Tuning a minibinder against FlbT

The starting design is an 84-residue minibinder that lays its first helix across FlbT, a probable flagellum biosynthesis repressor from Sinorhizobium medicae. All structures and binding effects here are computed, not measured in a laboratory.

Target sequence: MKSTLRISLKSGERIFVNGAVLRVDRKVAIEFLNDVTFLLENHVLQPEDATTPLRQLYFIAQMILINPEGADQSTSMFRKSIVMLVNCFRNDEVLAELKRIDGLVTQGRAFEALKAIRALYPIEDQILNAQEMTPATVEQIRKEIAPWR

Starting binder: MDEEELARYAFLFLKMKRGYAVMNGSSDDPKYKKIEEKLDEASYYFQKGDIENLKKVAKEIYELMKEAGIHSPYLEKLFKKLLS

Computed backbone of the complex, before any changes:
């Protein structure tokens, strides 16, 4: 094992592991002794919240992690999204980060990719003036993506 | 972000919204066929770096999507910026 991954969960917090949803009843630390597919509940993006291109990229990367049956399709969608995003920006720091995110997914390090994608959210929020949005406006946006279900 | 970046991002946002409609099985609706044709045209301008035509076609796609009931406060704010 080249490295181990240790995570902490608070009381009542959930973790998604290989299709199972686990909840802890107290603060615990979990160390993964081998490679597993997991995602913390507070890092799971729901489909109705994938309302912007970077949130969509996050959702696709998340699907690579937690849905192995659809991983080939999700990886193809991820590649197309990265190419489009790289062609949207001129800022060298943004471009370097997008390429790093792509490399992380290629290396099977999708959890680290998710964290890196979230770190780019402020760029998108500035474009969309999201920091001026109220909770009611955010809820309205969620309803707009929901009609497709 | 400059005007070129904003135009390219706006197009990507529109393409994402159409992708959701396709995933939900409505791809053969005549309203979506016109939107799809315009998205293909916009993709050409995107790849060529033809920002003026990309903006024009992106606005057309946005209006077509609104007529089809596909809209978003995020898209509205984005297009106000792009066309101001």
């Amino acid at each position: 094992m080249k490295s181990t991954l240790r995570i902490s969960l608070k009381s009542g917090e959930r973790i998604f592991v290989n299709g199972a949803v686990l909840r802890v009843d107290r603060k615990v630390a979990i160390e993964f002794l081998n490679d597993v597919t997991f995602l913390l509940e507070n890092h799971v993006l729901q489909p109705e919240d994938a309302t912007t291109p970077l949130r969509q990229l996050y959702f696709i990367a998340q699907m690579i992690l937690i849905n192995p049956e659809g991983a080939d399709q999700s990886t193809s969608m991820f590649r197309k999204s990265i190419v489009m995003l790289v062609n949207c920006f001129r800022n060298d720091e943004v471009l370097a980060e997008l390429k790093r995110i792509d490399g992380l997914v290629t290396q099977g390090r999708a959890f680290e990719a998710l964290k890196a994608i979230r770190a780019l959210y402020p760029i998108e929020d500035q474009i969309l003036n999201a920091q001026e949005m109220t909770p009611a406006t955010v809820e309205q946006i969620r309803k707009e993506i929901a009609p497709w279900r | 972000m400059d005007e070129e970046e904003l135009a390219r991002y706006a197009f990507l946002f529109l393409k994402m919204k159409r992708g959701y409609a396709v995933m939900n099985g409505s791809s053969d609706d005549p309203k979506y066929k016109k939107i799809e044709e315009k998205l293909d045209e916009a993709s050409y301008y995107f790849q060529k770096g033809d920002i003026e035509n990309l903006k024009k076609v992106a606005k057309e796609i946005y209006e077509l999507m609104k007529e089809a009931g596909i809209h978003s406060p995020y898209l509205e704010k984005l297009f106000k910026k792009l066309l101001s």

The binder's Asp2 and Glu4 form salt bridges with target Arg90. Along helix 1, Tyr9 hydrogen-bonds to target Glu124, Leu12 nestles among target Pro53, Met84, Leu85 and Cys88, and Tyr20 reaches the backbone of target Ala50. Helices 2 and 4 add flanking contacts. Each variant is built on, and compared with, the best design so far, called the incumbent.

The first variant carries Y74E and K81V, which, per the model, enhance recognition of the target. In helix 4, Glu74 keeps the tyrosine's contacts with target Thr52 and Leu128, drops Met133 and Ile141, and adds Thr51. Val81 trades the lysine's hydrogen bonds to target Ile127 and Asn129 for contact with Gln131. These swaps do not clearly explain the gain. Both mutations are carried forward.

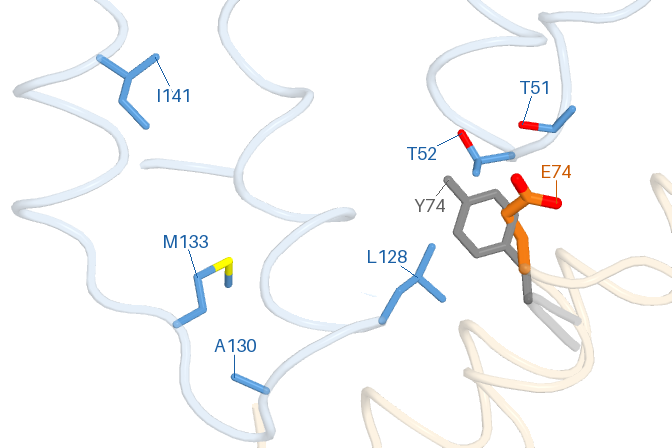
Y74E beside target Thr51, Thr52, Leu128 and Met133, with the old side chain gray, the new one orange and target residues blue. Dashes in these pictures mark polar contacts in a single prediction; some don't hold up in repeat predictions, and the text doesn't count them.

Compared with the incumbent, the binder carrying F13V and S26A shows about the same predicted affinity. In helix 1, the smaller Val13 still meets target Pro53 but no longer reaches Thr51 or Thr52, suggesting that the ring is dispensable. Loop position 26 has no lasting contact either way. The incumbent stays.

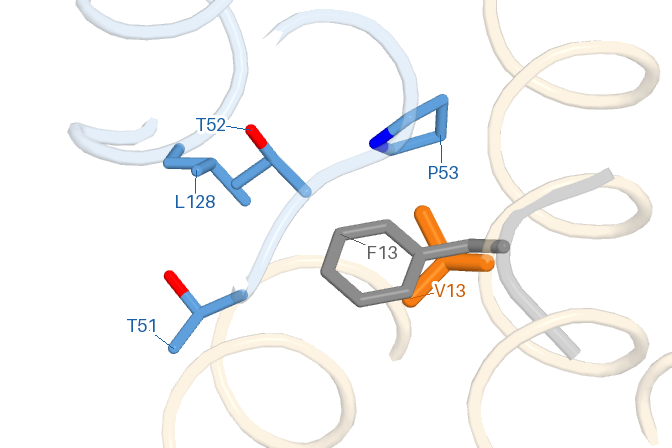
F13V near target Thr51, Thr52, Pro53 and Leu128.

Our model suggests that L6T with L12I greatly hinders recognition. Thr6 loses a glancing contact with target Ile127. Ile12 keeps target Met84 and Cys88 but exchanges Pro53 and Leu85 for Asn87, and the whole binder shifts. Isoleucine branches closer to the backbone than leucine and may fit this hydrophobic patch poorly, though L6T could share the blame.

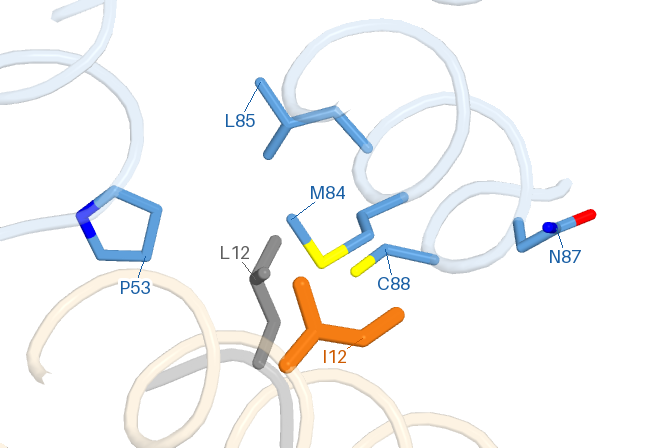
L12I among target Pro53, Met84, Leu85, Asn87 and Cys88.

L14T, R18Y and Y20Q together, per the model, greatly enhance recognition. All lie in helix 1, but only position 20 steadily touches the target. Glutamine preserves the hydrogen bond to the backbone of target Ala50 and adds one to Gln56. Its amide can both donate and accept hydrogen bonds, a plausible source of the gain, although the other mutations may help indirectly. All three join the incumbent.

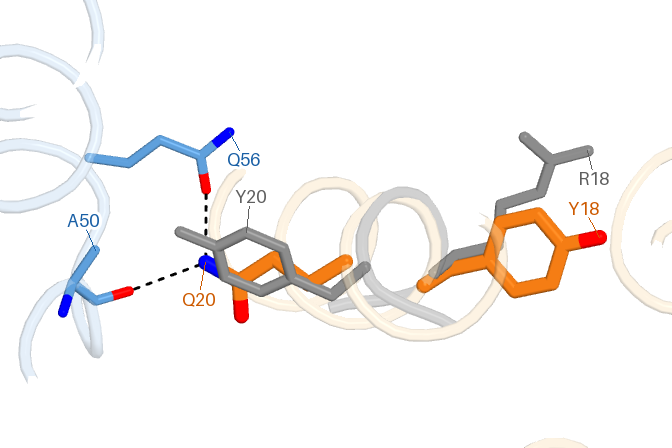
Y20Q and R18Y, with target Ala50 and Gln56.

Against this new incumbent, the binder carrying Y18F and Q20Y shows a large loss of predicted affinity. Position 18 remains off the interface, while the restored Tyr20 rests against target Pro47 and Glu48 instead of bonding to Ala50 and Gln56. That strengthens the case for glutamine without isolating it.

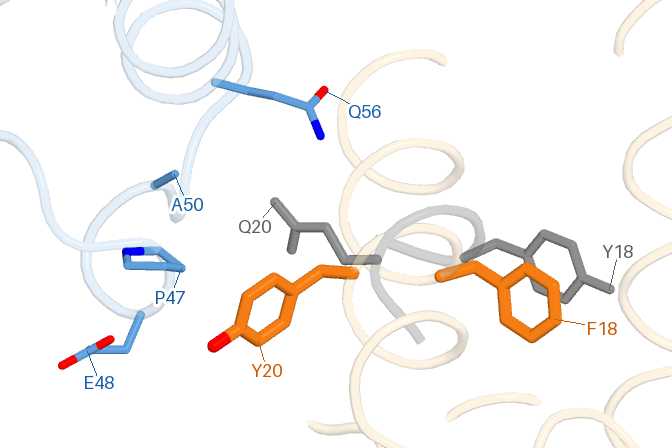
Q20Y and Y18F, with target Pro47, Glu48, Ala50 and Gln56.

Our model suggests that M16I with A21L hinders recognition. Ile16 keeps methionine's contacts with target Thr52, Pro53 and Gln56 and adds Thr51, while position 21 makes no steady contact. One helical turn from Ile16, however, Gln20 loses its hydrogen bonds. Disturbing that neighbor may cost more than the added packing returns.

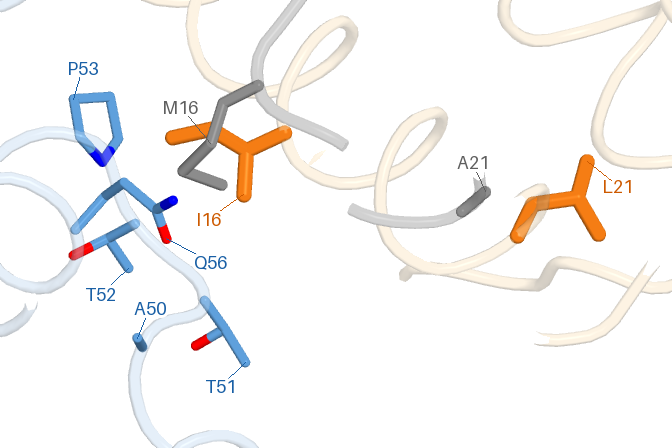
M16I and A21L, with target Ala50 through Pro53 and Gln56.

Per the model, D2Q, E4Q and L6W severely impair recognition. The binder can no longer be placed reliably, so its new contacts are unknown. Glutamines cannot replace the salt bridges from Asp2 and Glu4 to target Arg90, and tryptophan adds bulk where Leu6 only grazed target Ile127. Either change could be responsible.

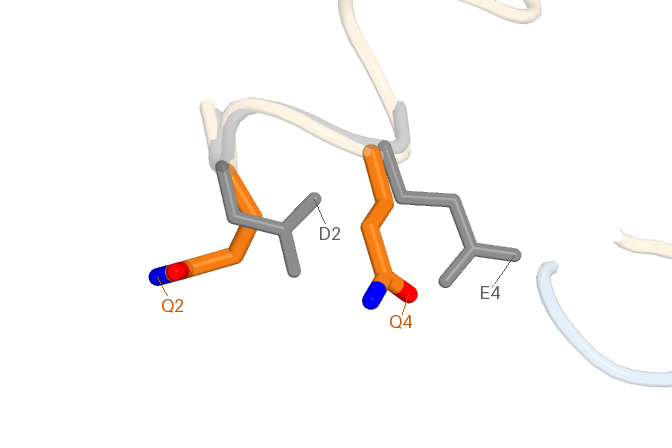
E4Q and D2Q, with the old binder overlaid on the new pose and no target residue close enough to draw.

Relative to the incumbent, the binder carrying R8K and L78F loses predicted affinity. Lys8 stays against target Cys88 and bonds to the backbone of Asn87. In helix 4, Phe78 adds target Ile127 to leucine's contact with Leu128, but binder Tyr9 loses Ile127, and binder Phe13 and Glu74 lose Leu128. The larger ring may be crowding out its neighbors.

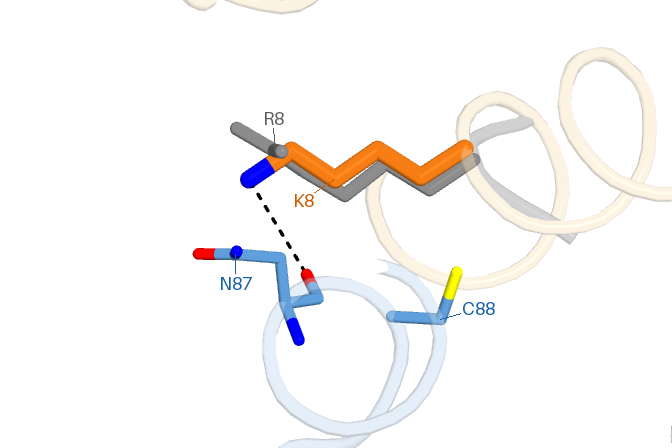
R8K beside target Asn87 and Cys88.

Our model suggests that Y9A with F46Q sharply hinders recognition, leaving no dependable binding geometry. Tyr9 had bonded to target Glu124 while lying against Pro53, Phe89 and Ile127, and Phe46, in helix 2, had covered target Met84 and Asn87. Removing both rings probably strips away too much buried surface.

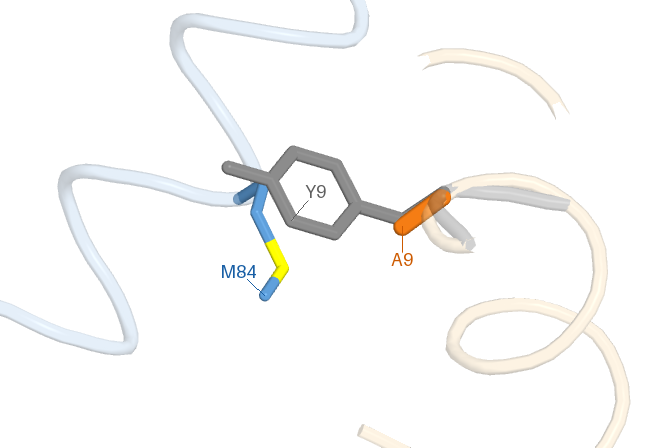
Y9A and target Met84, with the old binder overlaid on the new pose.

Per the model, Q20M with E74Y strongly impairs recognition, and the docking is again uncertain. Methionine lacks the amide that linked Gln20 to target Ala50 and Gln56, while Tyr74 undoes an earlier accepted mutation beside target Leu128. The result fits a preference for glutamine at 20 and glutamate at 74 but cannot separate them.

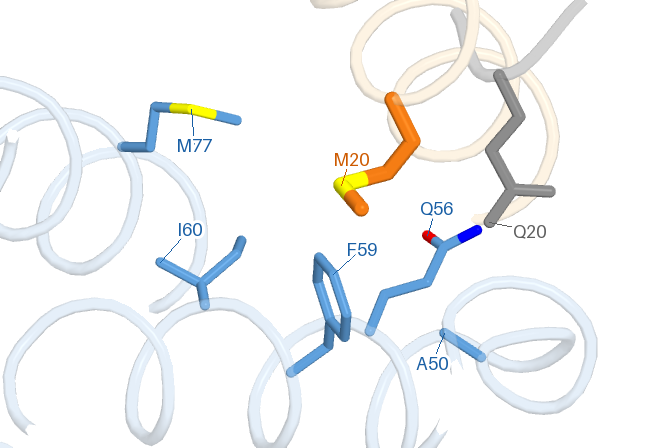
Q20M with target Ala50, Gln56, Phe59, Ile60 and Met77.

Compared with the incumbent, the binder carrying R8K, E74V and K77M shows essentially no change in predicted affinity. Lys8 adds hydrogen bonds to target Asn87. Val74 moves from target Leu128 to Met133, and Met77 swaps a hydrogen bond to target Asn129 for packing against Met133, Thr137 and Ile141. Losses elsewhere, including binder Leu12's contact with target Pro53, may offset these additions. The mutations are not kept.

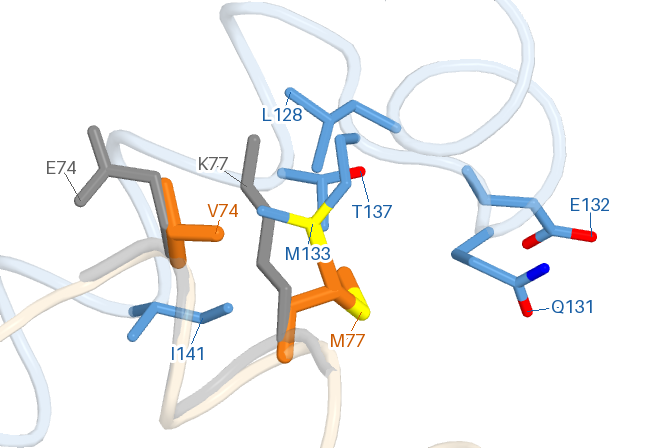
K77M and E74V near target Leu128, Met133, Thr137 and Ile141, with the old binder overlaid on the new pose.

F13V and S26A are now tried on the current incumbent, and our model suggests that they slightly enhance recognition. Val13 again retains only target Pro53, and Ala26 stays off the interface. This time binder Met16 gains contact with target Thr51, and binder Lys17 bonds to that threonine's backbone. A smaller residue at 13 may let them settle closer in this background. Both mutations are carried forward.

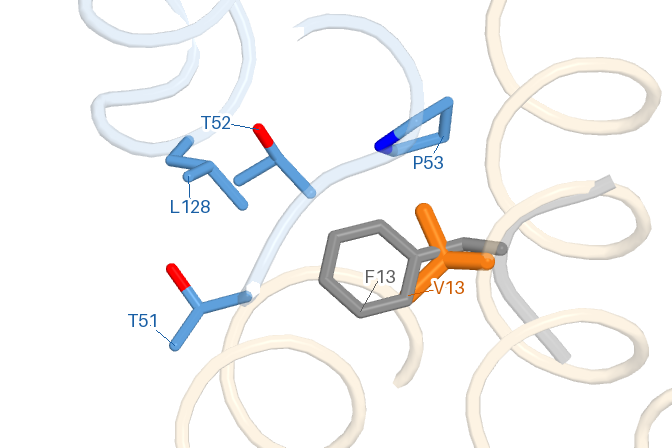
F13V with target Thr51, Thr52, Pro53 and Leu128.

Per the model, D2Q with M16Q leaves recognition about where it was. Gln2 gives up the salt bridge to target Arg90. Gln16 keeps most of methionine's packing and hydrogen-bonds to target Gln56 and the backbones of Ala50 and Thr52. A gain and a loss may cancel, or both may be minor. The incumbent is unchanged.

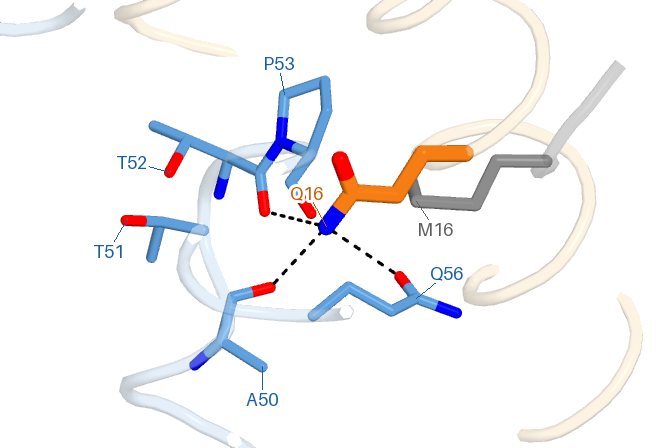
M16Q beside target Ala50 through Pro53 and Gln56.

Next to the incumbent, the binder carrying R8T and L78Y shows a steep drop in predicted affinity, with no trustworthy placement. Threonine may be too short to reach target Asn87 and Cys88 as Arg8 did, and tyrosine puts a bulky, polar-tipped ring where Leu78 met target Leu128.

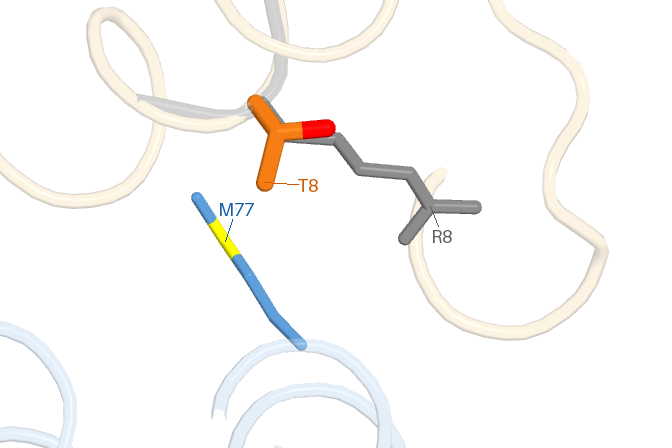
R8T and target Met77, with the old binder overlaid on the new pose.

Our model suggests that E74Y with L78Y greatly hinders recognition. Both original residues touched target Leu128, and the new arrangement is too uncertain to read. Two rings a turn apart may overcrowd this face of helix 4. Every aromatic tried at 78 has accompanied a predicted loss, though always alongside another mutation.

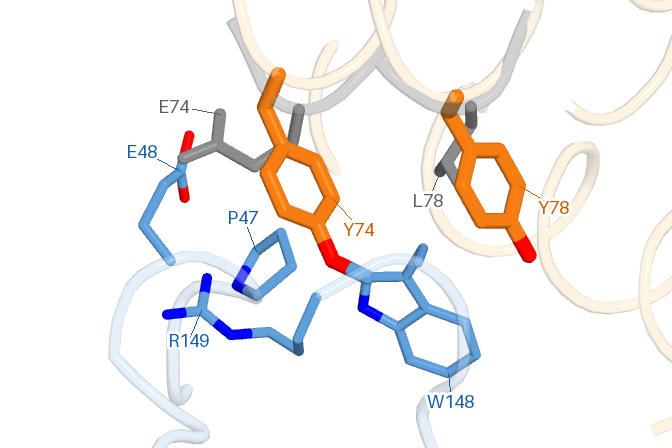
E74Y and L78Y with target Pro47, Glu48, Trp148 and Arg149, the old binder overlaid on the new pose.

Per the model, Y9M with L12V severely impairs recognition, and no convincing complex emerges. Methionine lacks the hydroxyl that Tyr9 offered target Glu124, and valine has less reach than Leu12 toward target Pro53, Met84 and Leu85. Being hydrophobic is apparently not enough for this pair of positions.

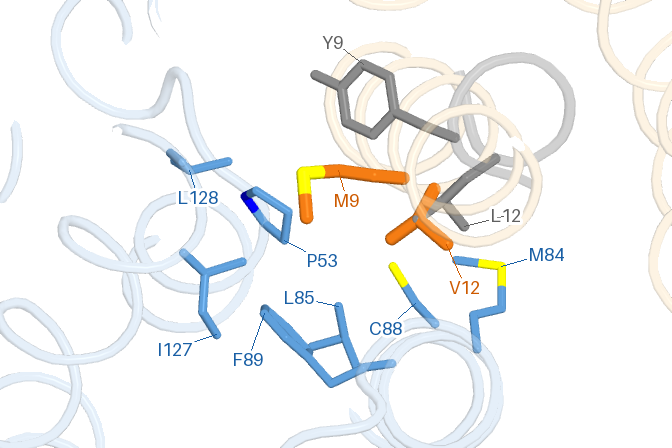
Y9M and L12V with target Pro53, Met84, Leu85, Cys88, Phe89 and Ile127.

Compared with the incumbent, the binder carrying M1F, E5D and V81F shows little change in predicted affinity. Phe1 keeps target Ile127 but trades Phe89 for Trp148. Asp5 forms a salt bridge with target Arg90 in place of a backbone hydrogen bond, and Phe81 meets target Leu128 where valine only brushed Ala130. These edge positions seem adaptable, but the incumbent stays.

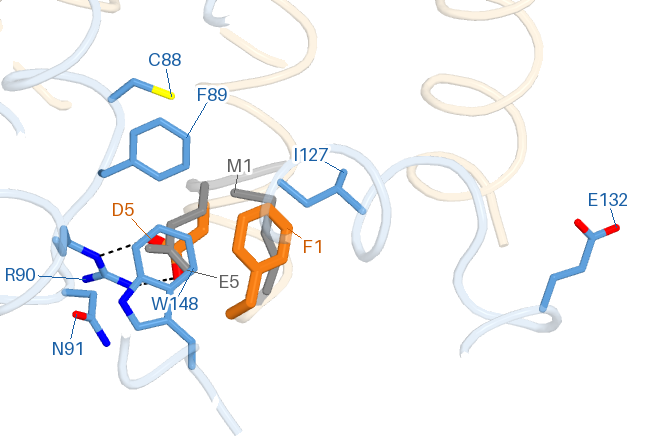
M1F and E5D near target Phe89, Arg90, Ile127 and Trp148.

Our model suggests that M1I with Y9I badly hinders recognition, leaving the binder without a reliable position. Met1 and Tyr9 had both leaned on target Phe89 and Ile127. Because position 1 has tolerated a substitution, losing the tyrosine's ring and its bond to target Glu124 is the likelier cause.

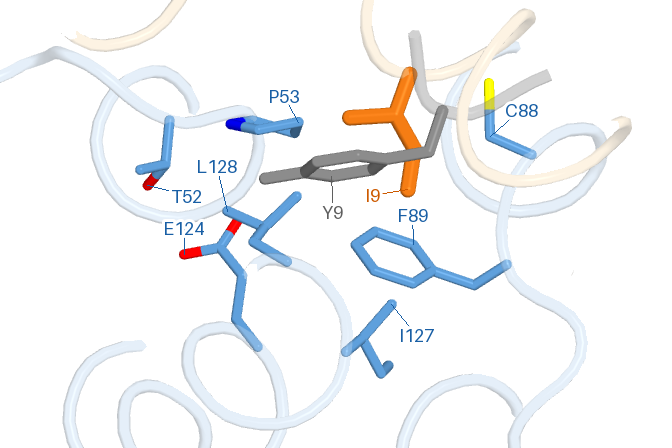
Y9I with target Pro53, Cys88, Phe89, Glu124 and Ile127.

The best design overall carries F13V, L14T, R18Y, Y20Q, S26A, Y74E and K81V. It is predicted to bind far better than the starting design, with a confidently modelled interface.

Final binder: MDEEELARYAFLVTKMKYGQAVMNGASDDPKYKKIEEKLDEASYYFQKGDIENLKKVAKEIYELMKEAGIHSPELEKLFKVLLS

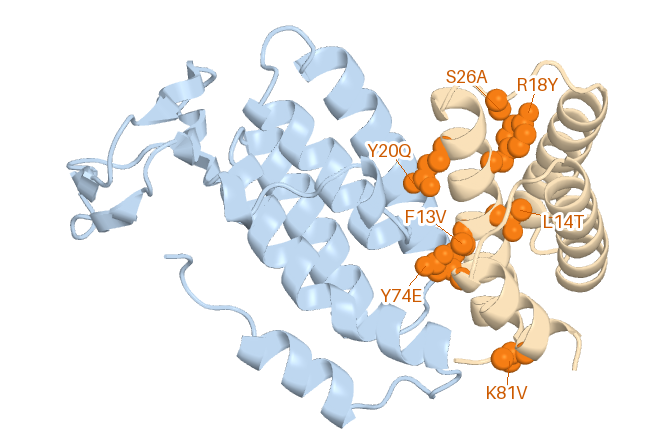
The final complex, with the target pale blue, the binder pale orange and side chains that differ from the start as orange spheres.

Against FlbT, the predictions favor an interface carried by helix 1. At its center, binder Tyr9 combines aromatic packing with a hydrogen bond to target Glu124, and binder Leu12 fits against target Pro53, Met84 and Leu85. At one end, acidic side chains face target Arg90. At the other, Gln20 offers an amide to the polar site around target Ala50 and Gln56, though only the Ala50 bond persists in the final model. Valine suffices at 13, and a flexible methionine or glutamine suits 16. On the flanks, the favored binder has a long basic residue at 8, Phe46 against target Met84, and Glu74 and Leu78 beside target Leu128.

The predictions argue against replacing Tyr9, placing beta-branched residues at 12 or 16, exchanging Gln20 for tyrosine or methionine, putting a ring at 78, or neutralizing both Asp2 and Glu4. Each of these lessons is inferred from mutations made in combination. Extra contacts alone are a poor guide, since a side chain that touches more of the target may cost its neighbors their own interactions.